The target is an ANTAR domain-containing protein from an unclassified Streptomyces.

Target sequence: MDRSRSTAPARGEAPASPGGAGPARRIGELRREARRLQEALVSHAVVDQATGVIITLGALRPDEGLEVLRSVSRRTGRALADVARLIVEWPSRDRLPDDVGPALRAALEEAGGG

Starting binder sequence: SKEEYKKRFSEIVRRIYSKPSSFSERKREIAFGIVYFIRMIPDPPEEIYEEAERVLEELLEEE

Predicted starting complex, target first:
């Protein structure tokens, strides 16, 4: 009585998933790391981050951004960190408060001598 | 083209992350704000990439 039933299972049916993952995966990793760093850094860091946004938007020199942020805080009566948070979160919320937008524009015009 | 601006932007970001000890904490946080802002905009215009690149390169060159 001989029972010889051996079947070789198929394999190698799942190839690697290259599907454009290289650049998209790197971008995703940077976003995750940036989010972790923001969460680990307190509200002080958000002021520096908003400074970077302002420098870019206003084509300012790096040392001019904090003064714009301070001007917005003074014009609106909002705390510096709160203004900074609003600016950093602006794209994800798709809005700025009615007092902040005009104040930012005015402050950028004061700083933007070119 | 926008693809070229995206590629150059990604290279600058890599340079910033590869040299954290030679880059002041303040400059790094400023750069982070720029990167975060650009990546949250769904379709940034080429002009914003161009300005961001200029600012980031200036931060990297200052000692």
């Amino acid at each position: 009585m001989d029972r010889s039933r051996s079947t070789a299972p198929a394999r190698g049916e799942a190839p690697a998933s290259p599907g454009g993952a290289g650049p998209a995966r790197r971008i995703g990793e940077l976003r995750r790391e940036a989010r972790r760093l923001q969460e680990a850094l307190v509200s002080h860091a958000v002021v520096d981050q908003a400074t970077g946004v302002i420098i870019t938007l206003g084509a300012l020199r790096p040392d001019e951004g904090l003064e714009v942020l301070r001007s917005v805080s003074r014009r609106t009566g909002r705390a510096l960190a709160d203004v900074a948070r609003l600016i950093v979160e602006w794209p994800s919320r798709d809005r700025l408060p009615d007092d902040v937008g005009p104040a930012l524009r005015a402050a950028l015009e004061e700083a933007g001598g070119g | 083209s926008k693809e070229e601006y995206k590629k150059r932007f990604s290279e600058i970001v890599r340079r910033i992350y590869s040299k954290p000890s030679s880059f002041s904490e303040r400059k790094r946080e400023i750069a982070f704000g720029i990167v975060y802002f650009i990546r949250m905009i769904p379709d940034p215009p080429e002009e914003i990439y161009e300005e961001a690149e200029r600012v980031l390169e200036e931060l990297l060159e200052e000692e």

All structures and binding effects described here are computed, not measured.

## Trial 1: Positions 48 and 62

The edits to the starting design, our first template, are I to N at position 48 and E to I at position 62. Binder I48 rests against target T56, while E62 has no regular partner. The predicted outcome is a less stable complex. The variant has no reliable placement, perhaps because polar asparagine replaces a hydrophobic contact.

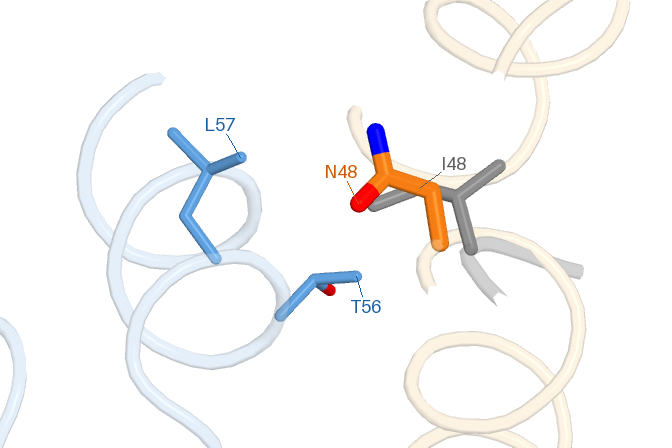
I to N at position 48, overlaid on the template's pose near target T56 and L57, with the old side chain gray, the new one orange and target residues blue. These views use one predicted model apiece and draw its polar contacts as dashes; some don't hold up in repeat predictions, and the text doesn't count them.

## Trial 2: Positions 29, 36 and 52

This trial changes E to P at position 29, Y to F at position 36 and A to L at position 52. Binder E29 touches target A45 and D48, Y36 meets target V88, and A52 grazes target T56. Predicted engagement fades. No convincing arrangement emerges. Proline may disrupt the binder's second helix, although the edits cannot be judged separately.

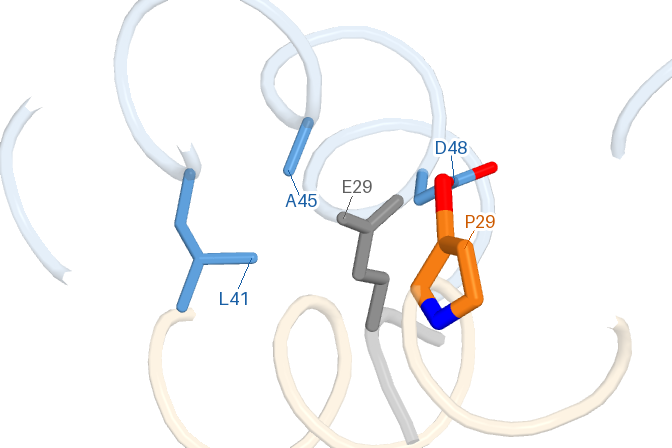
E to P at position 29, with target L41, A45 and D48.

## Trial 3: Positions 29 and 34

Next come E to L at position 29, beside target A45 and D48, and I to T at position 34, over target G52. With these edits, the complex is expected to form less readily. Its geometry is uncertain. Glycine leaves a shallow surface that threonine may cover less well than isoleucine, but the leucine could also be responsible.

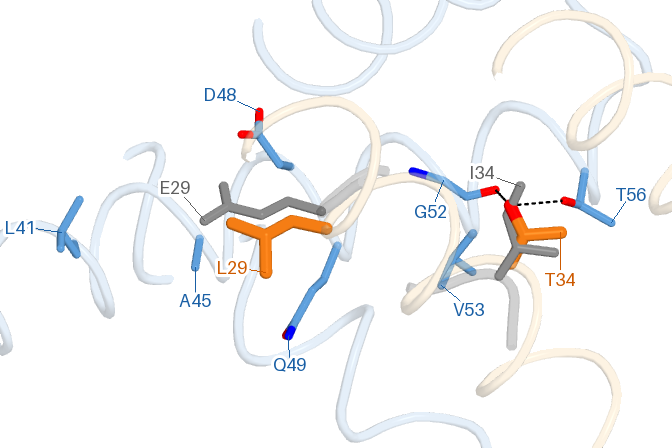
E to L at position 29 and I to T at position 34, with target A45, D48, G52 and neighbors.

## Trial 4: Position 55

The single edit is V to R at position 55, in the third helix, where valine touches target I55. Against the template, the variant has a large advantage in predicted binding and becomes the new template.

Arginine keeps that contact and hydrogen-bonds to the backbone of target L60. Its long side chain can probably lie along the isoleucine while reaching a carbonyl in the loop. The binder also shifts: I30 gains target T51, F37 gains target T56, and E58 leaves target P62.

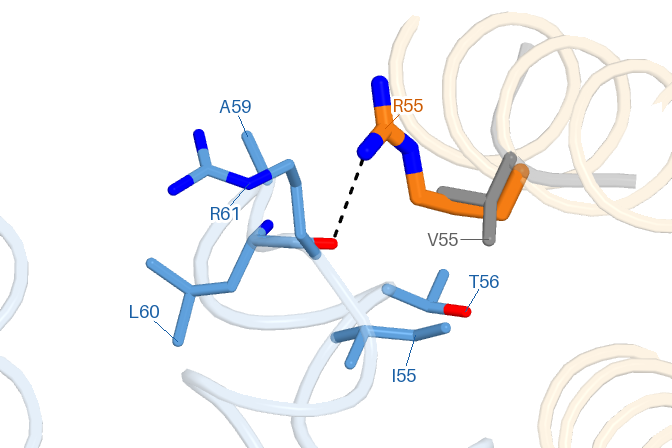
V to R at position 55, with target I55, T56, A59, L60 and R61.

## Trial 5: Positions 26 and 33

The edits are R to Q at position 26 and G to D at position 33. Binder R26 forms a salt bridge with target D48, and G33 skims target Q49, G52 and V53. The computed effect on binding is strongly detrimental. No dependable pose is found. Glutamine removes a charge pair, and aspartate may crowd a close approach between helices.

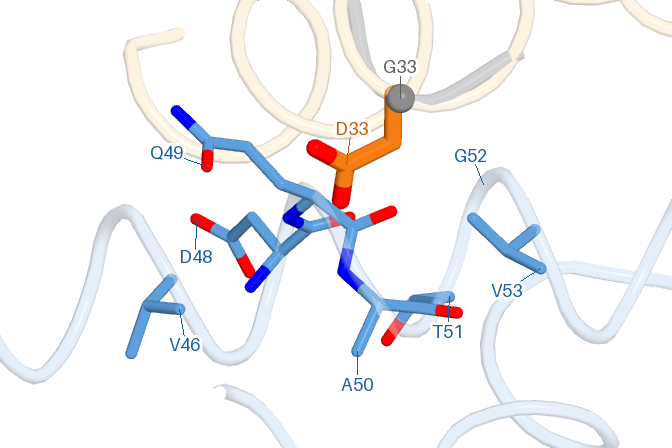
G to D at position 33, overlaid on the template's pose near target Q49, G52 and V53.

## Trial 6: Positions 51, 52 and 59

This trial changes E to L at position 51, A to E at position 52 and L to F at position 59. Binder E51 contacts target T56 and A59, while A52 and L59 brush target T56 and P62, respectively. The modelled outcome is a greatly destabilized complex. The binder's position is unresolved, possibly because larger side chains at 52 and 59 keep its third helix from seating.

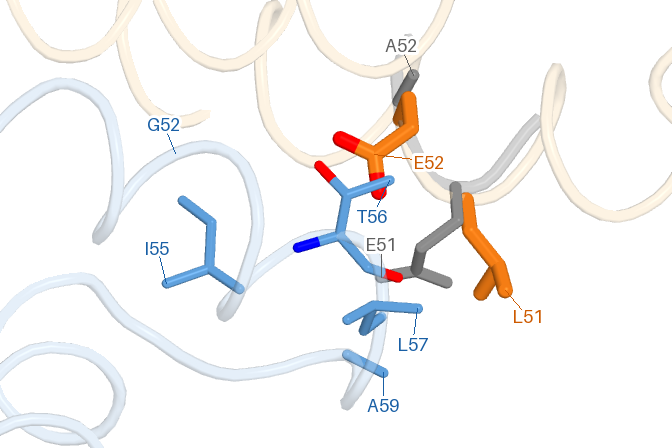
E to L at position 51 and A to E at position 52, overlaid on the template's pose near target I55, T56 and A59.

## Trial 7: Positions 30, 32 and 36

The second helix receives I to L at position 30, F to Y at position 32 and Y to E at position 36. Binder I30 touches target D48 and T51, F32 meets target Q49, and Y36 covers target V88. Predicted engagement fades sharply.

L30 keeps target T51 but trades D48 for P62, Y32 retains target Q49, and E36 has no lasting contact. Replacing an aromatic ring with a charge beside valine is a plausible cause.

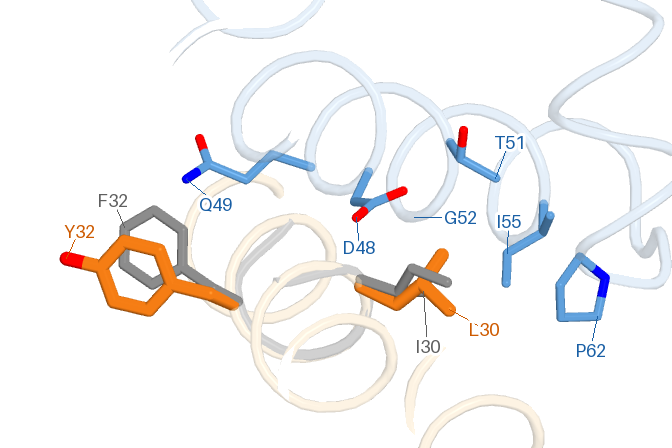
I to L at position 30 and F to Y at position 32, with target D48, Q49, T51 and P62.

## Trial 8: Positions 51 and 58

The edits are E to N at position 51, against target T56 and A59, and E to D at position 58, now without a regular partner. The complex is predicted to form more readily, and both edits enter the template.

N51 keeps both contacts and hydrogen-bonds to the backbone of target T56, while D58 stays unengaged. Asparagine probably helps because its amide can donate a bond that glutamate cannot. Elsewhere, binder Y36 bonds to the backbone of target V88, and binder I48 loses its hold on target T56.

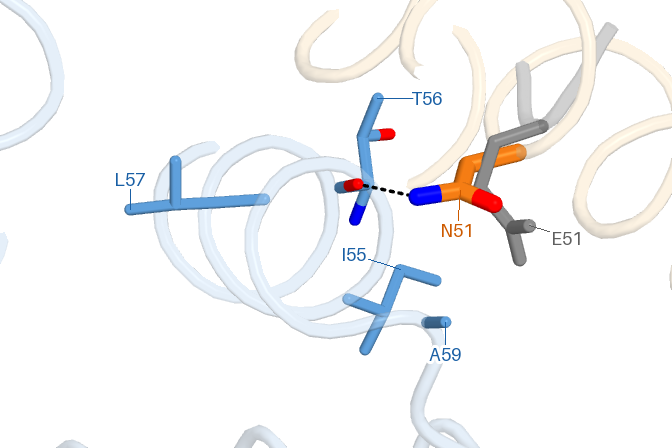
E to N at position 51, with target I55, T56, L57 and A59.

## Trial 9: Positions 20, 29 and 40

This trial combines P to A at position 20, E to N at position 29 and M to S at position 40. Binder P20 has no stable contact, E29 touches target A45 and D48 and hydrogen-bonds to target Q49, and M40 meets target P91 and S92. In predicted binding, the variant leads by a wide margin, so all three edits are kept.

A20 remains unengaged, N29 retains target A45 and D48 only, and S40 keeps just target P91. Binder R26 loses its salt bridge, F32 its contact and Y36 its hydrogen bond. These losses do not explain the gain. Removing a negative charge beside target D48 may help, although proline and leucine, in other combinations, brought no such result.

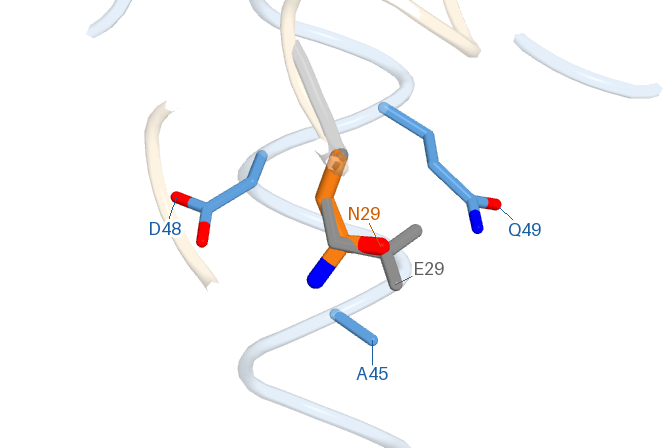
E to N at position 29, with target A45, D48 and Q49.

## Trial 10: Positions 23 and 27

The edits are F to M at position 23 and K to N at position 27, neither in sustained contact with the target. The computed effect on binding is about neutral, and the template stays. The replacements also make no contacts, which probably explains the tolerance.

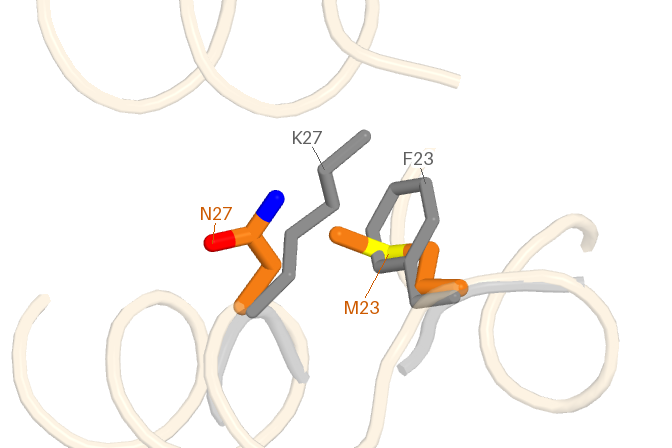
F to M at position 23 and K to N at position 27, with no target residue close enough to draw.

## Trial 11: Positions 34, 37 and 51

This trial changes I to V at position 34, F to E at position 37 and N to S at position 51. Binder I34 covers target G52, F37 spans target V53, T56, L57 and P91, and N51 meets target T56 and A59. The predicted outcome is severe destabilization.

V34 adds target I55, E37 loses target P91, and S51 keeps only the backbone bond to target T56. Binder R26 regains its salt bridge, but placing a charge in a largely hydrophobic patch probably costs more.

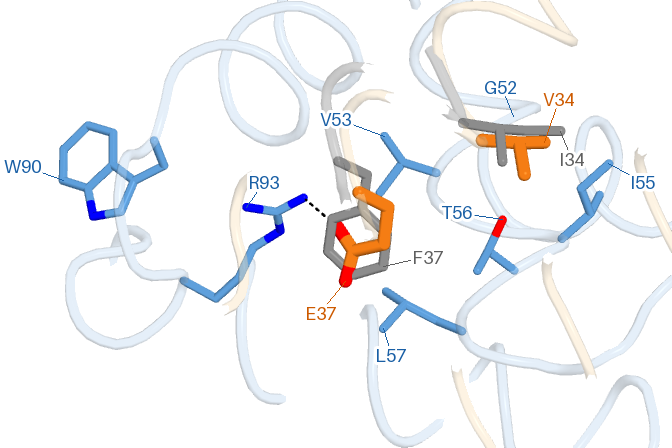
F to E at position 37 and I to V at position 34, with target G52, V53, I55, T56 and L57.

## Trial 12: Positions 34 and 48

The edits are I to F at position 34, over target G52, and I to Y at position 48, lightly touching target T56. Modelled engagement drops steeply. The variant finds no well-defined fit, suggesting too little room for one or both rings.

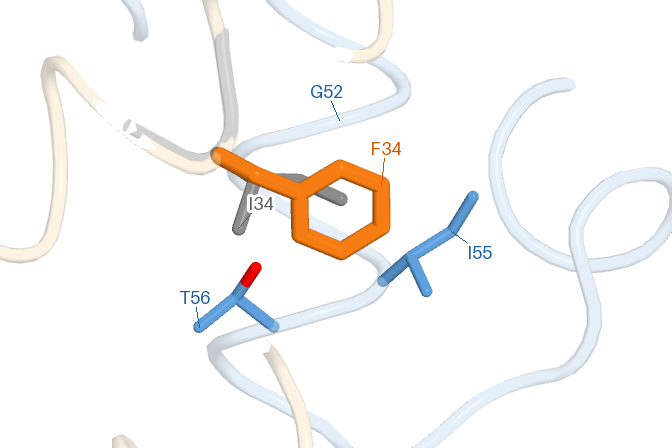
I to F at position 34, with target G52, I55 and T56.

## Trial 13: Positions 21 and 34

Here S to A at position 21, which has no regular partner, joins I to V at position 34, over target G52. The complex is expected to form about as readily, so neither is kept.

A21 stays unengaged, and V34 touches target G52 and I55, apparently an adequate substitute. Binder R26 recovers its salt bridge and Y36 its hydrogen bond, without evident benefit.

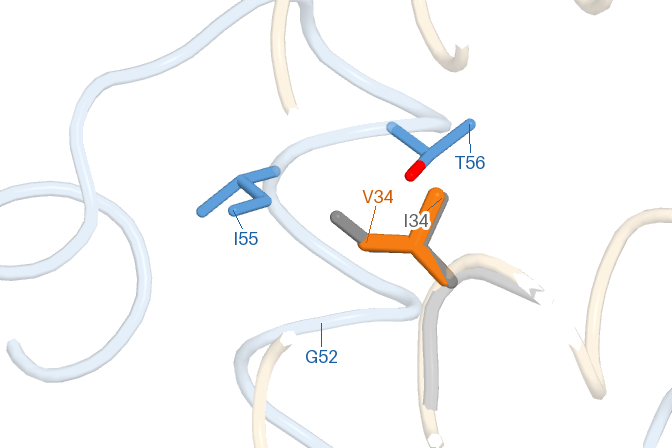
I to V at position 34, with target G52, I55 and T56.

## Trial 14: Position 34

Now I to V at position 34, facing target G52, is tested alone. Variant and template roughly tie in predicted binding, and the template stays. Valine again reaches target G52 and I55, so either branched hydrophobic residue seems to fit. Trial 11's decline therefore probably arises at position 37, 51 or both.

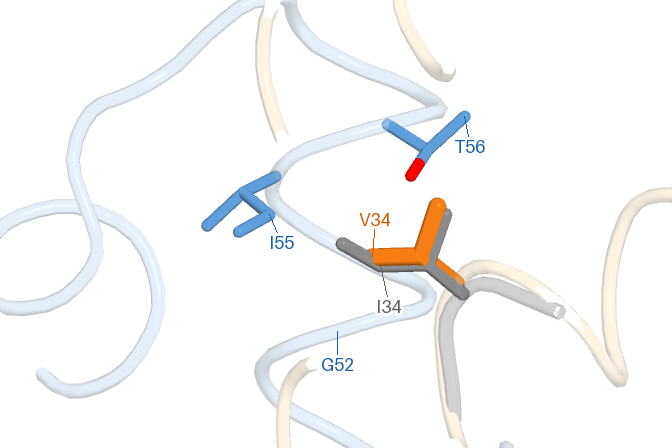
I to V at position 34, beside target G52, I55 and T56.

## Trial 15: Position 18

The edit is S to E at position 18, a first-helix site with no consistent target contact. The predicted effect on binding is essentially neutral, and the edit is dropped. Glutamate finds no partner either, so its charge probably stays in solvent.

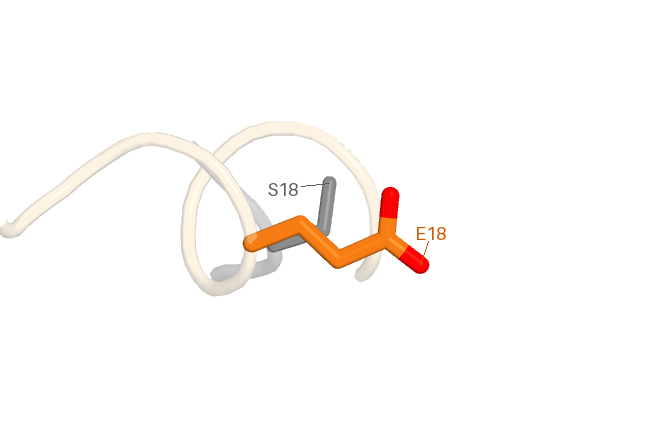
S to E at position 18, with no target residue close enough to draw.

## Trial 16: Position 37

The edit is F to A at position 37, whose ring contacts target V53, T56, L57 and P91. The computed outcome is a far less stable complex.

Alanine reaches only target V53 and T56. Binder R26 regains its salt bridge and N29 hydrogen-bonds to target Q49, yet these do not compensate. Since glutamate also accompanied a large decline, this site appears to need hydrophobic bulk.

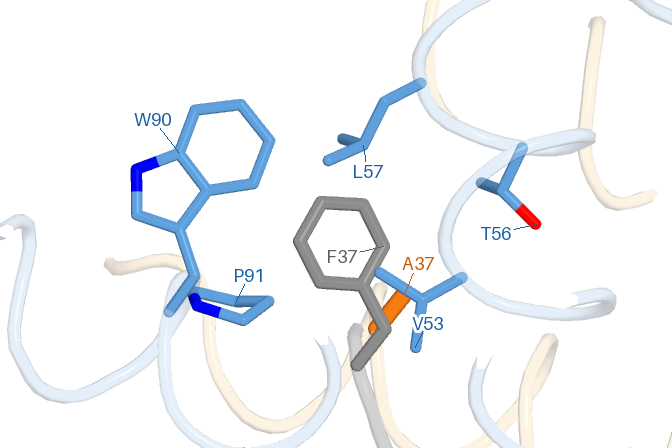
F to A at position 37, with target V53, T56, L57, W90 and P91.

## What the target wants

The best design is the template from trial 9, which also carries the edits of trials 4 and 8. It has a confidently modelled interface and far better predicted binding than the start.

Final binder sequence: SKEEYKKRFSEIVRRIYSKASSFSERKRNIAFGIVYFIRSIPDPPEEIYENAERRLEDLLEEE

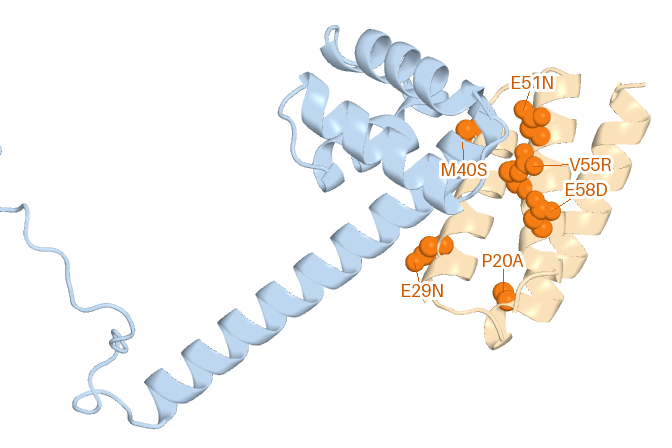
The final complex, with the target pale blue, the binder pale orange and side chains that differ from the start as orange spheres.

The predictions most clearly favor two binder residues: a large hydrophobic F37 against target V53, T56, L57 and P91, and a long R55 that lies along target I55 and A59 and bonds to the backbone of target L60. Isoleucine or valine suits position 34, over target G52.

Grouped edits give weaker support for N51 bonding to the backbone of target T56, N29 beside target A45 and D48, I30 against target D48 and T51, aromatic Y36 over target V88, and small S40 at target P91. Binder R26 touches target D48, but its salt bridge appears dispensable.

The predictions argue against shrinking position 37 and, more tentatively, against negative charge at 33, 36 or 37, proline at 29, and added bulk at 34, 48 or 52.